The target is a bacterial YhcH/YjgK/YiaL family protein.

Target sequence: MILDKLENAELYSCISENLKKGFDFLKNTNLSALEIGKYEIDGKNVFALVSEYDSKAPQDCRLEAHQVYADIQYIVSGREAIGFAPLNRQTVTAEYLPEKDIVFFSGETTQMIVEAGMFAVFYPQDVHRPCMQIDGPEKVKKVVVKVKI

Starting minibinder sequence: QPAMTARELYDRVRRGAATEEMHQWTLAEIKRIDDRAELRKIKTYLEVLAFSGRSDLYELVDYLEERLQ

Predicted starting complex, target first:
């Protein structure tokens, strides 16, 4: 798991070519003007998902992990809390769905505040609960870059 | 009554809670839409919300995928 500001993303770009492509997209795109939708960066290897939503109470947010893709979750505007835990400390509550690359868990997490200009990277071992309120609902614009491992 | 546009549906869904009531309402509204271009937009909108953390929406994405085949 990585949590940092986008200005520091170069520190992590050597980890993989696909991760570098994800960070390059985030740095080189006018994200505030980017429309809601799905954007291919490198076919199915690297793609971005742009959304806007209101942050939710924790009970309305699910704890999840992925197996094929890592996430770069970048906050364009607003802020949210994301819960994090290592995979080995969590209980599977819904089995892995290959077509969605997702598995769901229950368990305790450490809360992280992710503000505009910040990103978190979640690898398959990083269980996370995104979209949570901090001090009540806030409008969030987020880019999730899916990076095939 | 006229069917909702994809953006109207998106704005309602992004503000709503992950409840069975909201799920059934959303499904009912999608079933009123016959325009395939609008349905493709709705699928994309729900997909980006689901991948961004609204994992409650994956069932609706699946429904739309089947309907658009």
């Amino acid at each position: 798991m990585i949590l940092d500001k986008l200005e520091n993303a170069e520190l992590y770009s050597c980890i993989s070519e696909n991760l570098k492509k994800g960070f390059d997209f985030l740095k080189n795109t006018n994200l505030s003007a980017l429309e809601i939708g799905k954007y291919e960066i490198d076919g199915k290897n690297v793609f971005a998902l742009v959304s806007e939503y209101d942050s939710k109470a924790p009970q309305d947010c699910r704890l999840e992990a992925h197996q094929v893709y890592a996430d770069i979750q970048y906050i364009v505007s607003g802020r949210e809390a994301i819960g994090f835990a290592p995979l080995n400390r969590q209980t599977v509550t819904a089995e892995y769905l290959p077509e969605k690359d997702i598995v769901f868990f229950s368990g305790e997490t450490t809360q992280m505040i992710v503000e505009a200009g910040m990103f978190a990277v979640f690898y398959p071992q990083d269980v996370h609960r995104p979209c949570m309120q901090i001090d009540g609902p806030e409008k969030v614009k987020k880019v999730v870059v899916k990076v095939k491992i | 009554q006229p069917a909702m546009t994809a953006r109207e549906l998106y704005d309602r869904v992004r503000r709503g809670a992950a409840t069975e009531e909201m799920h059934q309402w959303t499904l009912a509204e999608i079933k009123r839409i016959d325009d395939r271009a609008e349905l493709r937009k709705i699928k994309t909108y729900l997909e980006v919300l689901a991948f961004s953390g609204r994992s409650d929406l994956y069932e609706l994405v699946d429904y739309l995928e089947e309907r658009l085949q």

All structures and binding outcomes described here are computed predictions, not measurements.

In the first step, the binder's Ser52Asp variant is predicted to bind the target far worse than the starting design. Ser52, in helix 3, hydrogen-bonds to target Ser51 and, through its backbone, to target Lys142. The variant cannot be placed reliably on the target, so its contacts are unknown. A larger, charged side chain may not fit where a small hydroxyl does. Ser52 stays.

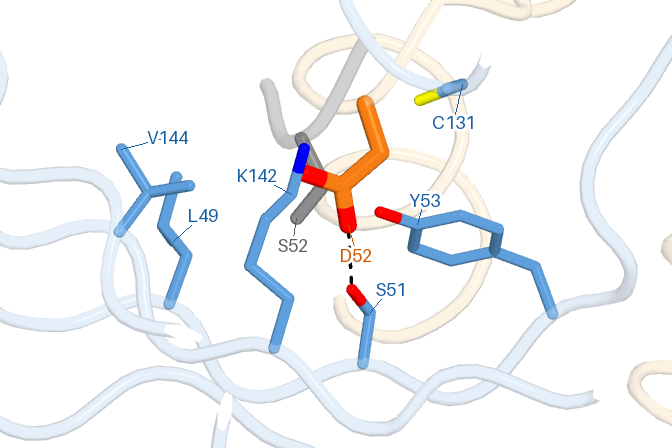
Ser52Asp, with the old side chain in gray, the new one in orange and target residues, including Ser51, Tyr53 and Lys142, in blue. Throughout, dashed lines are the polar contacts of just the one model drawn; the text follows the consensus of the predictions, so the two can differ.

For Arg14Asp, in helix 1, the predicted verdict is neutral. The binder's arginine rests against target Tyr53 and pairs with target Asp54, but lies near the positive charge of target Lys139. Aspartate keeps the packing and forms a salt bridge with target Lys56. It also hydrogen-bonds to the backbone of target Asp54, while bringing a like charge close to that residue. Exchanging one mix of attraction and repulsion for another may explain the tie, and the mutation is not kept.

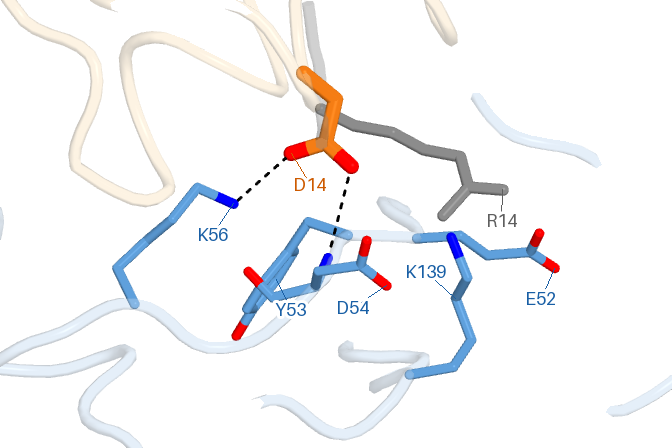
Arg14Asp beside target Tyr53, Asp54, Lys56 and Lys139.

Introduced into this binder, Arg15Ser is a neutral change for predicted binding. This helix 1 arginine only grazes target Asp54 and Lys56. Serine settles against target Asp54, but binder Arg14 loses its salt bridge to that residue, so the effects may cancel. The starting design remains the best design so far.

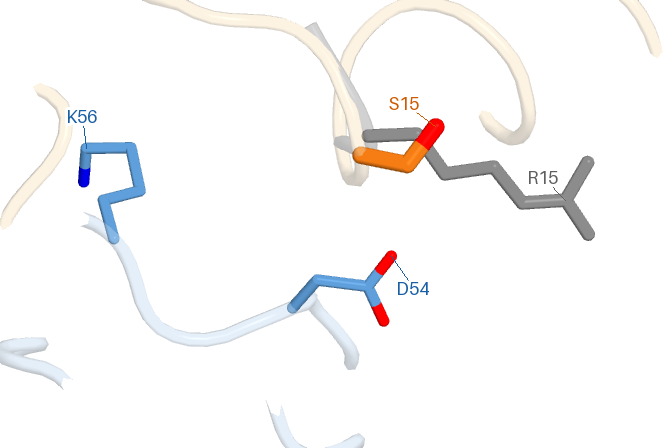
Arg15Ser with target Asp54 and Lys56.

The Val48Ala mutation boosts predicted affinity for the target. Val48, in helix 3, lies against target Gly37, Leu49, Val50 and Ser51, all in strands, whereas alanine keeps only the Leu49 contact. Binder Phe51 now reaches target Lys146 and binder Ser52 meets target Tyr53, although binder Tyr58 leaves target Ile102. Removing the branched side chain plausibly lets the helix sit better on the strands. Ala48 is carried forward.

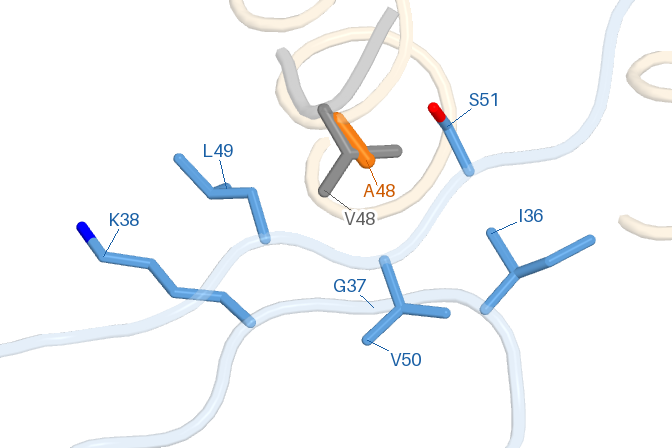
Val48Ala facing target Gly37, Leu49, Val50 and Ser51.

Phe51Met is expected to strengthen the complex greatly relative to the Val48Ala design. At this helix 3 position, both side chains touch target Phe47, Leu49 and Lys146, so the partners alone do not explain the gain. Flexible methionine may follow this largely nonpolar surface better than a rigid ring. Elsewhere, binder Arg14 gains packing with target Glu52 and a backbone-to-backbone hydrogen bond with target Asp54, and binder Ala48 reaches target Gly37. The salt bridge from binder Glu47 to target Lys38 is lost. Val48Ala+Phe51Met becomes the best design so far.

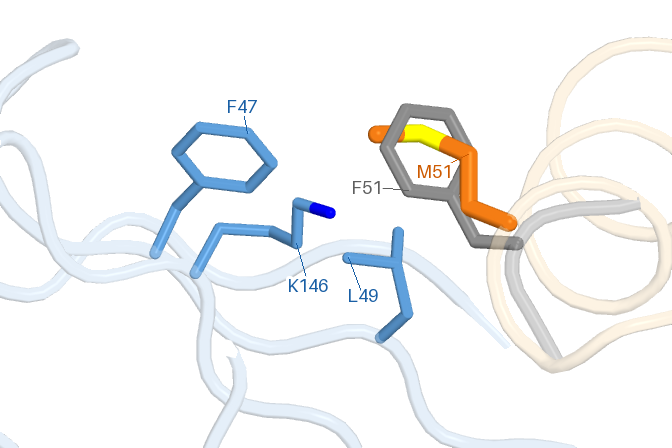
Phe51Met among target Phe47, Leu49 and Lys146.

The Arg7Ile+Ser55Gln variant is predicted to bind far worse than that design. In helix 1, isoleucine gives up the salt bridge from Arg7 to target Glu52 and finds no lasting partner. In helix 4, glutamine preserves the serine's contact with target Phe104 and adds a hydrogen bond to target Glu64. The missing salt bridge is a plausible cause, but neither mutation is tested alone. Both are dropped.

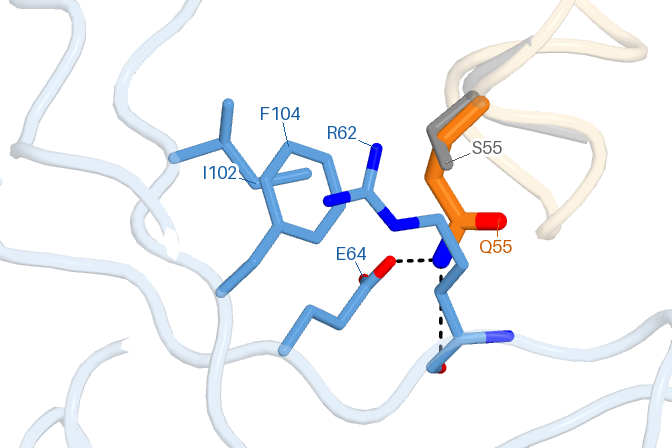
Ser55Gln near target Arg62, Glu64, Ile102 and Phe104.

For Ala48Leu+Leu49Ser, the computed verdict is a large loss. The new leucine at binder position 48 extends beyond alanine's partners, target Gly37 and Leu49, to target Ile36 and Lys38. Serine at binder position 49 gives up the nonpolar contact with target Tyr53. The salt bridges of binder Arg7 and Arg14 also disappear, suggesting that changes in helix 3 disturb the seating of helix 1. This step cannot apportion the loss, and neither mutation is kept.

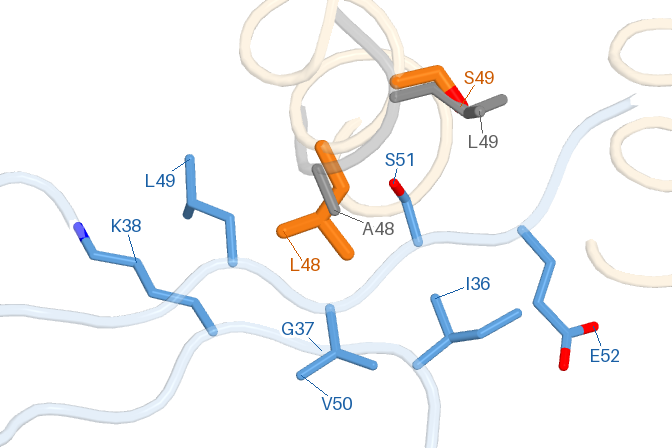
Ala48Leu+Leu49Ser opposite target Ile36, Gly37, Lys38 and Leu49.

Introduced into helix 4, Glu59Ile is a neutral change for modelled binding. Neither side chain makes a persistent contact with the target, which probably explains why replacing a charge with a hydrocarbon matters so little. The binder keeps Glu59.

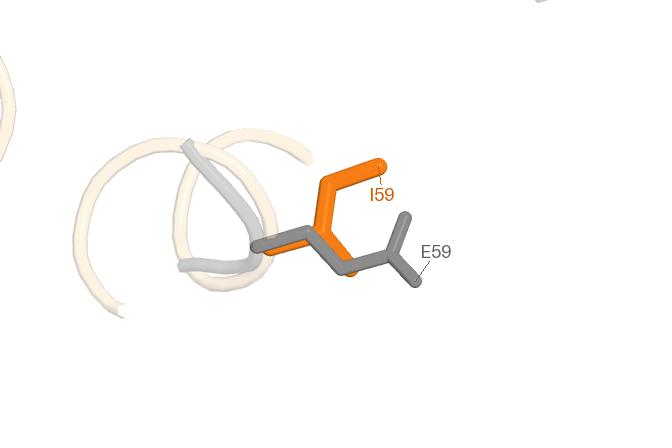
Glu59Ile, with no target residue near enough to draw.

The Tyr10Val+Tyr45Phe pair severely compromises predicted affinity. Binder Tyr10, in helix 1, leans on target Ile36 and hydrogen-bonds to the backbone of target Glu52. Valine, shorter and without a hydroxyl, does neither. Phenylalanine at position 45 in helix 3 keeps the tyrosine's contact with target Ile36, while binder Arg7 and Arg14 lose their salt bridges. The contacts point toward position 10, though the pairing leaves this unproven. Both mutations are discarded.

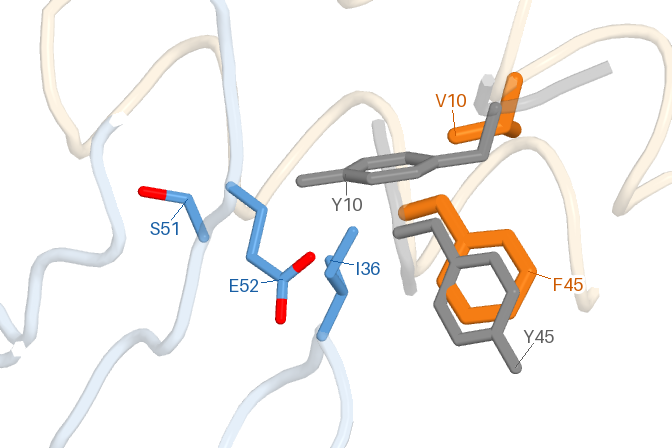
Tyr10Val+Tyr45Phe around target Ile36, Ser51 and Glu52.

On its own, Ala48Leu is expected to weaken the complex greatly. Leucine touches target Gly37 and Leu49 just as alanine does, but binder Leu49 parts from target Tyr53, and binder Arg14 loses its packing with target Glu52 and its backbone bond to target Asp54. Since alanine also outperforms valine, bulk here probably props the helix away from its preferred seat. A large loss thus arises even without Leu49Ser, and Ala48 stays.

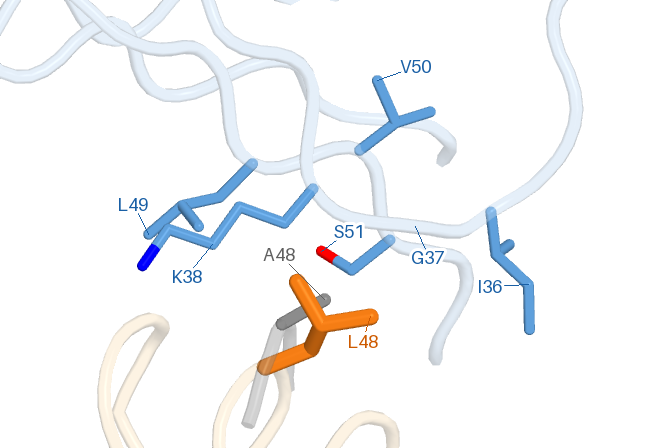
Ala48Leu against target Gly37, Leu49 and neighbouring residues.

The Met51Asp variant binds far worse in the prediction. No dependable arrangement of the complex emerges, so the new contacts cannot be described. A short carboxylate is probably a poor substitute for methionine against target Phe47 and Leu49, even with the positive target Lys146 nearby. The mutation is rejected.

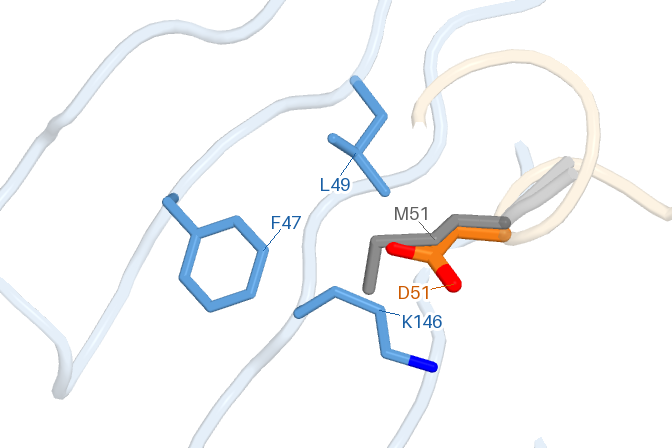
Met51Asp with target Phe47, Leu49 and Lys146.

For Arg14Leu, the predicted verdict is a large loss. Leucine retains the contact with target Tyr53 and the backbone bond to target Asp54, and its backbone gains a hydrogen bond to target Lys56. It lacks arginine's salt bridge to target Asp54 and packing with target Glu52, and binder Arg7 loses its own bridge to that glutamate. These lost charge pairs may contribute, but aspartate was tolerated here in the starting design, so leucine's branched, nonpolar bulk may also matter. The best design so far is unchanged.

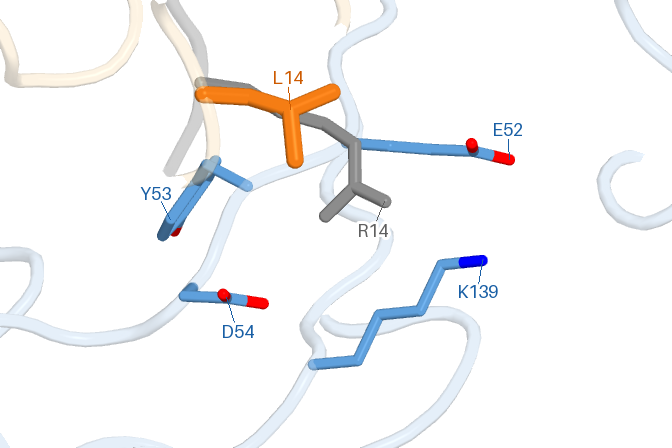
Arg14Leu beside target Glu52, Tyr53, Asp54 and Lys139.

Introduced together, Tyr10Val+Gly53Val are a major setback for predicted binding. Binder Gly53 lies in a loop that only brushes target Glu64, Pro130 and Cys131. Valine could crowd that spot or strain the loop, while the other mutation removes the ring that meets target Ile36. The variant has no reliable modelled placement, so contacts cannot separate these possibilities. Neither mutation is retained.

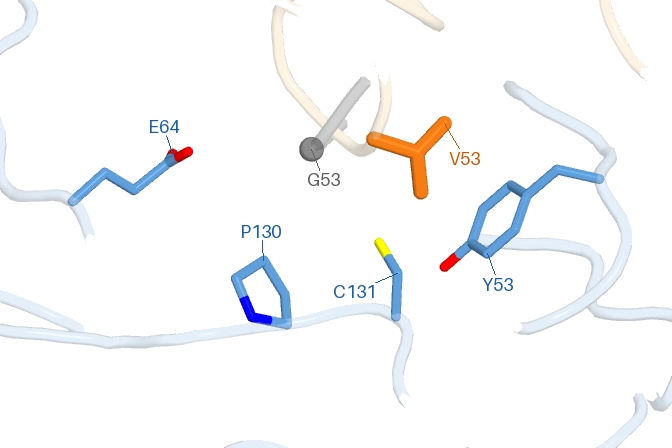
Gly53Val near target Tyr53, Glu64, Pro130 and Cys131.

The Met51Trp mutation sharply compromises computed affinity. Tryptophan still meets target Phe47, Leu49 and Lys146, but binder Ala48 loses contact with target Leu49. As with phenylalanine, a rigid aromatic group seems to fit less well than methionine, and this larger one may lift the adjacent helical turn. Met51 stays.

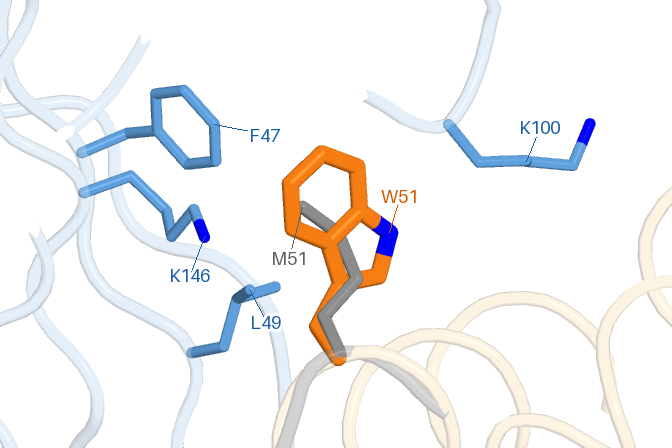
Met51Trp among target Phe47, Leu49 and Lys146.

Met51Ser is expected to weaken the complex, though less severely than aspartate or tryptophan. Serine touches target Leu49 but no longer reaches target Phe47 or Lys146. Binder Thr44 and Glu47 pick up contacts with target Lys38, while binder Arg14 loses its backbone bond and salt bridge to target Asp54. Serine probably leaves the nonpolar patch underfilled, and it is not adopted.

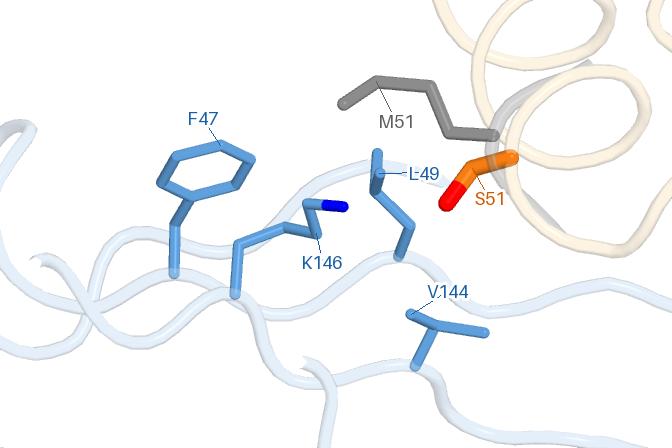
Met51Ser facing target Phe47, Leu49, Val144 and Lys146.

The Arg14Ala+Tyr45Met variant is predicted to bind better than the best design so far. Alanine keeps the contact with target Tyr53 and the backbone bond to target Asp54, and adds a backbone hydrogen bond to target Lys56. It sheds both the salt bridge to target Asp54 and the like-charge approach to target Lys139, although binder Arg15 now lies close to both residues. Methionine touches target Ile36, as tyrosine did. Alanine's contacts match those of the unfavorable leucine, so they do not explain the gain, though here binder Arg7 keeps its salt bridge. Neither mutation can be credited alone, and both are carried forward.

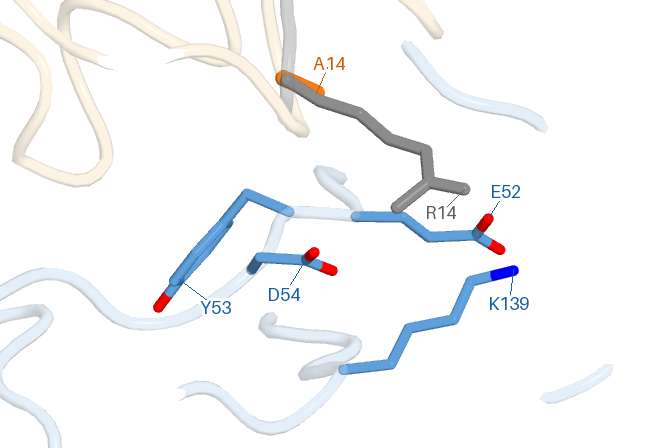
Arg14Ala beside target Glu52, Tyr53, Asp54 and Lys139.

For Ala18Met, the computed verdict against this new design is neutral. The loop alanine lies at the fringe of target Asp60, and methionine finds no stable partner. Binder Ala17 meets that aspartate instead, while binder Ala14 loses its bond to target Lys56 and binder Arg15 withdraws from target Asp54 and Lys139. These shifts appear to balance, and Ala18 stays.

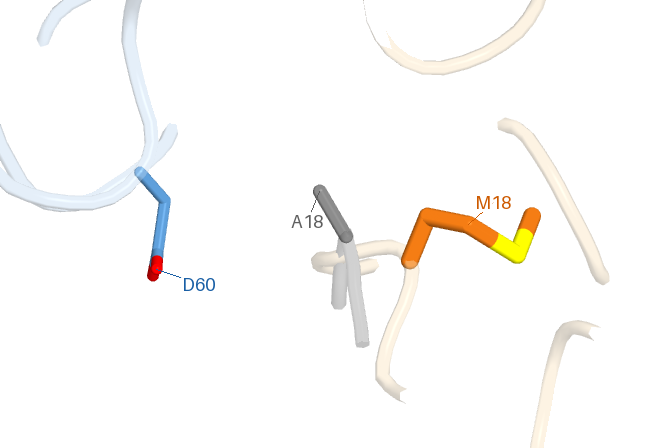
Ala18Met near target Asp60.

The best design overall is Arg14Ala+Tyr45Met+Val48Ala+Phe51Met. It is predicted to bind far better than the starting design, and its interface is modelled with confidence.

Final sequence: QPAMTARELYDRVARGAATEEMHQWTLAEIKRIDDRAELRKIKTMLEALAMSGRSDLYELVDYLEERLQ

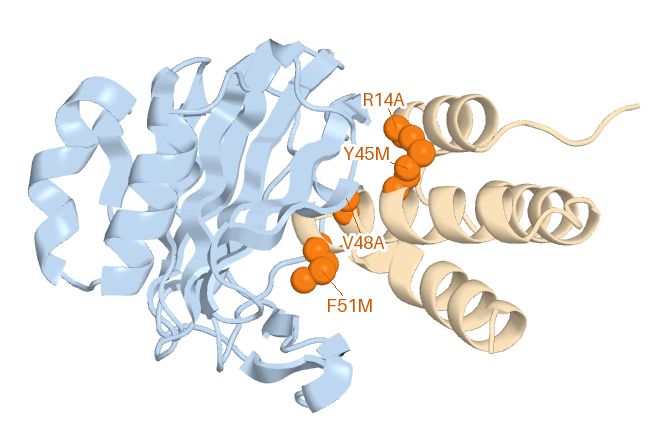
The whole final complex, with the target in pale blue, the binder in pale orange and the side chains that differ from the start as orange spheres.

The predictions favor a binder whose helix 3 fits closely against the target's strands. The clearest preferences are a small alanine at position 48, over target Gly37 and Leu49, and a flexible, nonpolar methionine at position 51, against target Phe47, Leu49 and Lys146. Beside them, the small, polar binder Ser52 hydrogen-bonds to target Ser51, and binder Leu49 covers target Tyr53.

In helix 1, the predictions favor keeping Arg7 for target Glu52 and Tyr10 for target Ile36 and the Glu52 backbone, though both were changed only in pairs. Binder Ala14, which bonds to the target through its backbone, is favored in combination with Met45. The substitutions tried at binder positions 15, 18 and 59 make little difference. The predictions argue against bulk at position 48, aromatic or short polar side chains at 51, aspartate at 51 or 52, and leucine at 14.